# Mutating a nanobody against a Sel1 repeat protein

The target was a Sel1 repeat family protein from Gammaproteobacteria, possibly a single domain of it.

Target sequence: MSIKTVSKFAALTLLFSSQAMIGTNAIAAPSEAVISQYNLAAEGDEDKVEVVYEQLNQQIKSKGVDALSMVYLGSTQTLMGRDAFMPWNKMKYTEQGLVMISKGLSLLGTDSIDHQEYRQGLPESILAKAIAASTFTSLPDMFNHFERGYDIYLELLADESFSTQSYDATSWIYIYAIKASLRAGDVNQANQWLSEMQAENAQHPMTLQAEALINRAG

Starting nanobody: EVQLVESGGGLVQPGGSLRLSCAASGFTVSDSVISWVRQAPGKGLEWIGRISKSGSTKYNPSLKSLVTISRDNSKNTLYLQMNSLRAEDTATYYCARRVKEGGFLNWDSMYYWGQGTTVTVSS

Backbone model:
């Protein structure tokens, strides 16, 4: 009985394998593996910056543009600016990155989050906005993007679609949003977002980190 | 005390080769990102390249074919190999250690510089 069943499945598998190689399906880019390398690059591993930049460029070249890949590519270019030694290279890479993020954000549709692919436990549109905002609010003032990034956080964290996401997936966004609010001198907003984190899980490590962050600022 | 001491400079003829050293003390060379930088007389700084903590190198594209950065962890020393030297390669050469690690919010890099070693390319 089992051998006959295996033979039928093997034939169907070959047909599915042929169709699966078309590569036009809704496979979202970047992959989780590329995002994991991006996270290391963002944390200061500059060897990963080059790896991620090449992977995202190759993916976009071979598969075309999408909003999330463009935002990650643009953010990666700002990390090239972070790591550049000479001021003019810092300016060049960062301005190229800002243009790329802006283009990626302009591609975000109005699709319901129910129809979006998930990356890092988040709908692609939420993740794209979060990466853009964290990038914009982390840049030196000379790039004049802090207010743009902070406005994205204010809109994103107030949106009902954000509040329905898993707190494990959103907690890092709260951390960077609170850092941005403190840089803006907006203590009331920082405390409001901390209150939201406490309502989700007062004992979560990220909630405790947010408490410590606000206490150090006061 | 953290120190970076460059050596190996001197007079060299056009077309020659030279290897510069950057001896580190007070820190382990593989724990920092370290750059080679030069300044020609009357000119601004020019970044040559850097070596990462993992030993990966990156170069100024205009100099990539002329230079090689390497590291000997057992001697706590970096090297800059320069080939096919020209008069315009006359400069003071520095190694610079990144002392403020980059992070997503940590954009303001600070560098600790050596005193430099002078290379003169002349007939």

The site was mostly helical. It included an acidic patch (E46, D47, E50), a loop bearing F85 and M86, and a largely nonpolar surface around L139, P140 and F143. The nanobody's CDR2 faced the acidic patch, its framework met F85, and its CDR3 reached the nonpolar surface. Numbering is sequential along each chain, with no antibody scheme applied.

All structures and effects on binding were computed predictions, not measurements. Each mutant was built on the template, the best design up to that point.

## 1. G102H/W107E

In the binder's CDR3, G102 had no steady contact, while W107 lay against target G81, R82, T94, L139, P140 and F143. When G102H/W107E was introduced, predicted binding weakened.

E107 held none of those contacts, and H102 only grazed target R82. The pose shifted, with binder F104 leaving target A42 and Y176 for R82, L139 and P140. A carboxylate probably suited this surface poorly, though the two mutations were not separated.

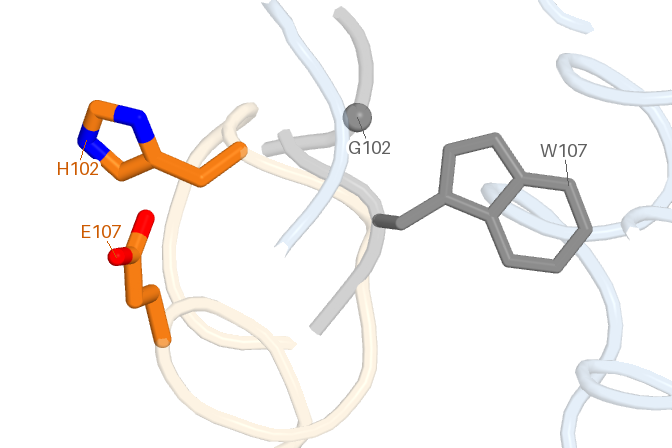
G102H/W107E with the old binder laid onto the new pose, old side chains gray and new ones orange; target residues, blue in other close-ups, were too distant to draw. Each close-up shows one of several predicted models, with close polar atoms joined by dashes; some don't hold up in repeat predictions, and the text doesn't count them.

## 2. G102H/W107Q

This mutant again replaced the contact-free G102, but put a neutral amide in place of the extensively packed W107. The computed outcome was a less stable complex.

Neither H102 nor Q107 engaged the target steadily. Charge alone therefore seemed unlikely to explain mutant 1. Loss of the indole ring was a plausible common cause, although H102 was also shared.

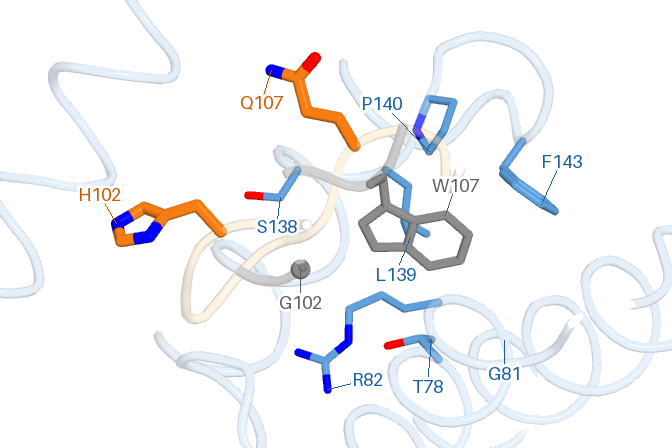
G102H/W107Q with target T78, G81, R82, S138, L139, P140 and F143.

## 3. F104G/N106I

In CDR3, F104 rested on target A42, S134 and Y176, and N106 brushed R82. With F104G/N106I in the sequence, expected affinity was lower.

Both new residues only skimmed target R82. Binder L105 came off target S138, while binder K58 gained packing against E50. Removing the phenyl ring may have cost packing and loosened the loop, but N106I could have contributed.

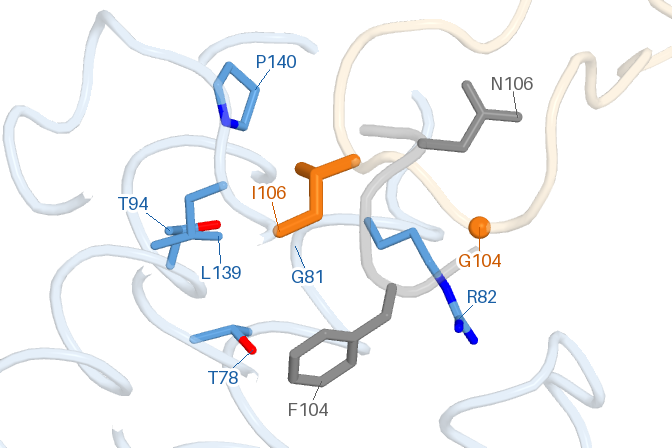
F104G/N106I, the old binder overlaid on the new pose, with target T78, G81, R82, T94, L139 and P140.

## 4. R50M

R50, in CDR2, lay along target E46 and formed a salt bridge with it. When the binder took on R50M, the result was a predicted loss of binding.

M50 hardly reached E46. Methionine is long but uncharged, so the positive charge was probably what suited this acidic patch.

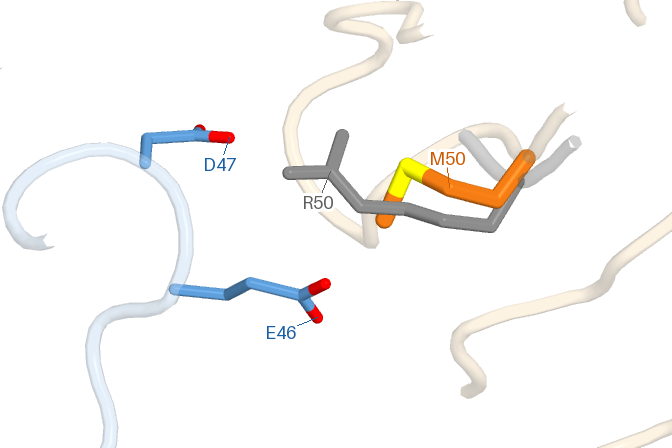
R50M beside target E46 and D47.

## 5. F104P

Proline replaced the binder ring that covered target A42, S134 and Y176. Introducing F104P weakened modelled binding.

P104 kept only Y176, and binder R98 lost its hydrogen bond to the target's D83 backbone. Proline's short reach and constrained backbone may have both reduced packing and disturbed CDR3.

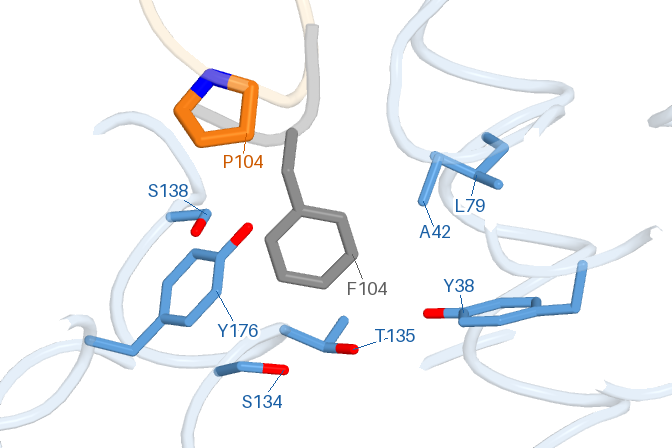
F104P with target residues including A42, S134 and Y176.

## 6. L105Y/S109D

In CDR3, L105 touched target S138, and S109 had no lasting partner. L105Y/S109D left the predicted stability of the complex about the same, and neither mutation was kept.

Y105 still met S138. D109 formed a salt bridge with target K90, but the bridge from binder K58 to target E50 disappeared. Gain and loss may have cancelled.

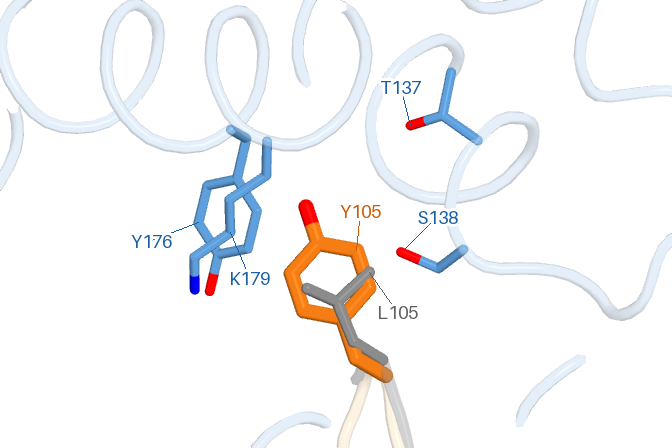
L105Y with target T137, S138, Y176 and K179.

## 7. W107P

Binder W107, which spanned six target residues including R82 and F143, was now changed alone. Once W107P was in place, computed affinity was lower.

P107 retained only target P140. With no accompanying mutation, this supported a need for the broad indole surface, although proline could also have strained the loop.

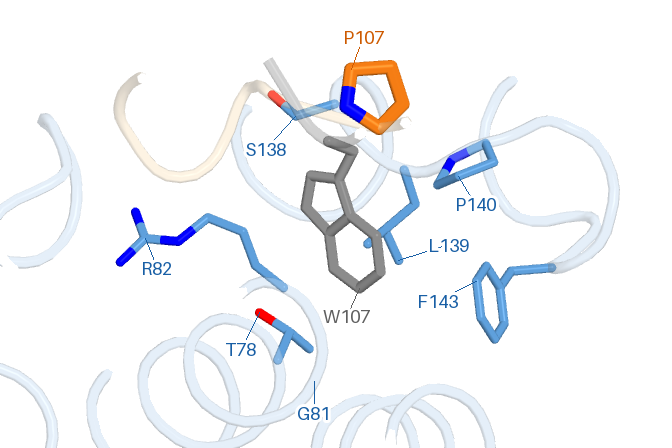
W107P with target residues including G81, R82, L139, P140 and F143.

## 8. V33K

V33, in CDR1, sat against target E46. Giving the binder V33K resulted in a large loss of predicted binding.

K33 kept that packing, made a salt bridge with E46 and hydrogen-bonded to the target's D83 backbone, while binder R98 lost its own bond to that backbone. Lysine may have crowded and repelled R98, but the contacts alone did not explain so large a drop.

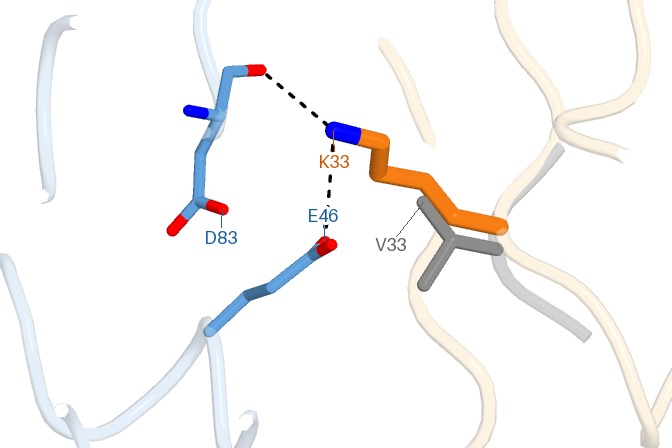
V33K with target E46 and D83.

## 9. S52H

S52, in CDR2, hydrogen-bonded to target D47. With S52H introduced, binding was predicted to weaken.

H52 preserved the bond and added packing against target E46 and D47, and binder S56 also bonded to D47. These gains did not account for the result; the ring was perhaps an awkward fit.

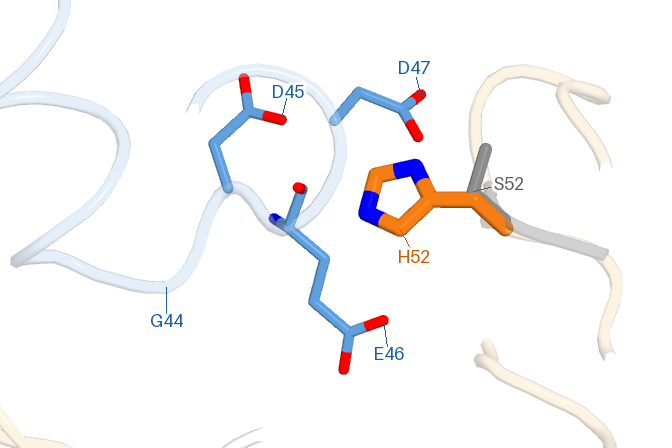
S52H with target G44, D45, E46 and D47.

## 10. S52E/S54R

Both CDR2 serines made hydrogen bonds to target D47. The modelled outcome of S52E/S54R was a complex of similar stability, so the starting design remained the template.

R54 formed salt bridges with target D45 and D47 and a backbone hydrogen bond to D47, but approached target K48. E52 sat near the like-charged E46 and D47. Elsewhere, binder K100 settled against target E46 and R82, and L105 left S138. Attraction and repulsion plausibly offset each other.

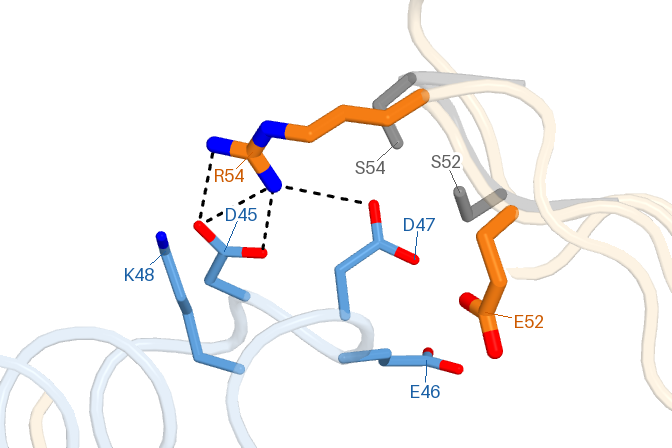
S52E/S54R with target D45, E46, D47 and K48.

## 11. F104L

Leucine replaced the aromatic side chain lying on target A42, S134 and Y176. With F104L in the sequence, predicted affinity was essentially unchanged, and the template stood.

L104 contacted target A42 and L79 and made a main-chain hydrogen bond with A42. Compared with glycine and proline, this suggested that the position needed reach more than aromaticity.

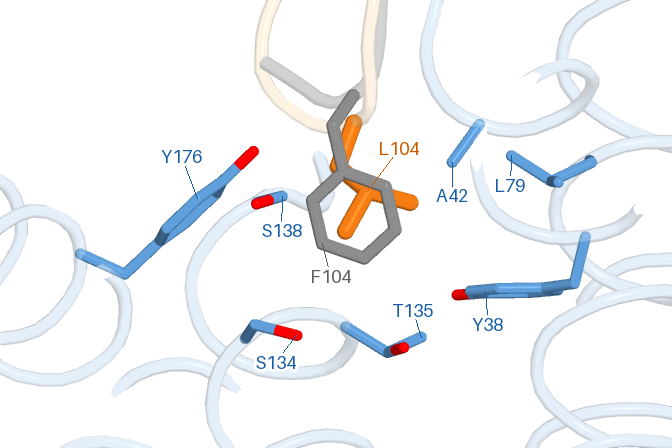
F104L with target residues including A42, L79, S134 and Y176.

## 12. S52T/F104R

Binder S52 bonded to target D47, and F104 covered A42, S134 and Y176. When the binder took on S52T/F104R, predicted binding improved, and this mutant became the template.

T52 kept the hydrogen bond and nestled against E46 and D47, while the binder's S54 backbone gained a bond to D47. R104 lay against target Y38, A42 and Y176, hydrogen-bonded to Y38 and S134, and made a main-chain bond with A42. Arginine's long stem and polar tip may have suited this mixed surface, and threonine added packing with little bulk. Neither could be credited alone.

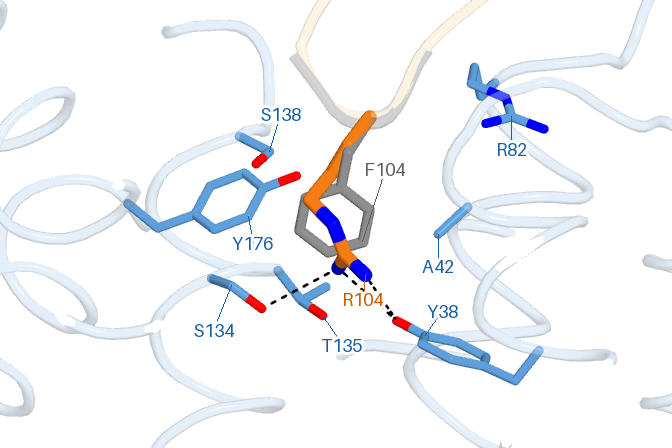
F104R with target residues including Y38, A42, S134 and Y176.

## 13. L105H

In the new template, binder L105 touched target S138 and K179. On introducing L105H, computed binding stayed about the same, and leucine was retained.

H105 kept only S138. Together with the earlier tyrosine, this suggested a fairly tolerant position.

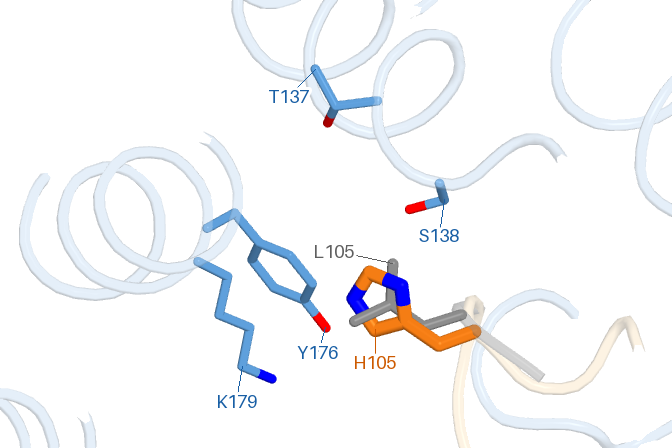
L105H with target T137, S138, Y176 and K179.

## 14. K100R

K100, in CDR3, had no persistent contact with the target. K100R was predicted to stabilize the complex and was carried forward.

R100 formed a salt bridge with target D83 and lay against R82 despite their like charges. The binder's R104 backbone bonded to target E43, and L105 gained packing and a main-chain bond with A42. R104 gave up its bonds to Y38 and A42, and W107 lost contact with target T78. Since charge was conserved, the benefit probably came from the flat guanidinium group, which can stack and pair with a carboxylate at once.

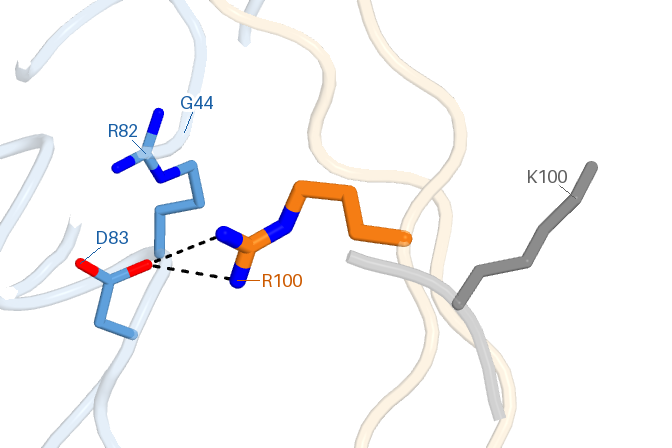
K100R with target G44, R82 and D83.

## 15. S109E

Binder S109 still lacked a steady partner. Once S109E was in the sequence, expected affinity was higher, and the mutation was kept.

E109 formed a salt bridge with target K90, and binder R100 gained a hydrogen bond to the R82 backbone. Binder V33 left target E46, and S54 lost its backbone bond to D47. Pairing with K90 was the likely benefit. Aspartate had made that bridge without a predicted gain, but alongside L105Y on an earlier template, so glutamate's extra length was only one possible explanation.

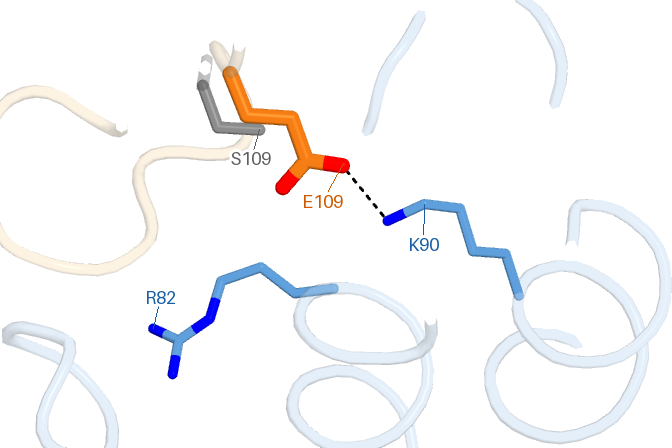
S109E with target R82 and K90.

## The resulting design and what the target wants

The best design was mutant 15, carrying S52T/K100R/F104R/S109E. Its predicted binding was far better than the starting nanobody's, and its interface was modelled with confidence.

Final sequence: EVQLVESGGGLVQPGGSLRLSCAASGFTVSDSVISWVRQAPGKGLEWIGRITKSGSTKYNPSLKSLVTISRDNSKNTLYLQMNSLRAEDTATYYCARRVREGGRLNWDEMYYWGQGTTVTVSS

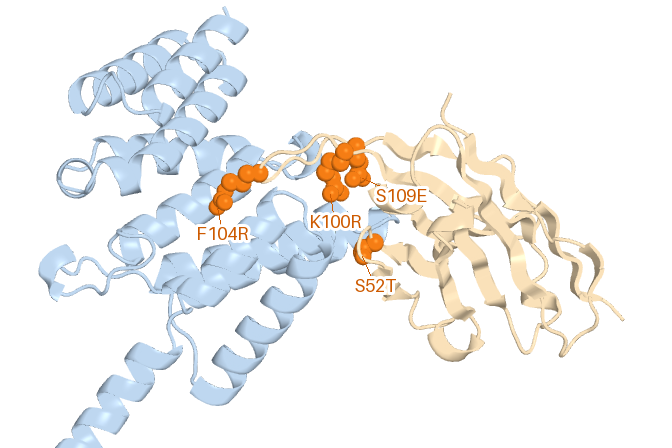
The whole final complex, target pale blue and binder pale orange, with side chains that differ from the start as orange spheres.

The predictions favored a nonpolar core bordered by matched charges. Tryptophan at binder position 107 covered the surface around target L139, P140 and F143. Binder S35, V37, W47, A96, Y111 and W113 surrounded target F85, though none was varied. Position 104 suited a substantial side chain reaching target A42, whether phenylalanine, leucine or arginine, while 105 appeared permissive.

Around that core, the favored design set binder R50, K58, R98 and R100 against target E46, E50 and D83. It placed small hydroxyl residues at 52 and 54 beside target D47, and glutamate at 109 opposite target K90.

The predictions argued against losing W107, glycine or proline at 104, uncharged methionine at 50, histidine at 52 and, most strongly, lysine at 33, despite the salt bridge it added.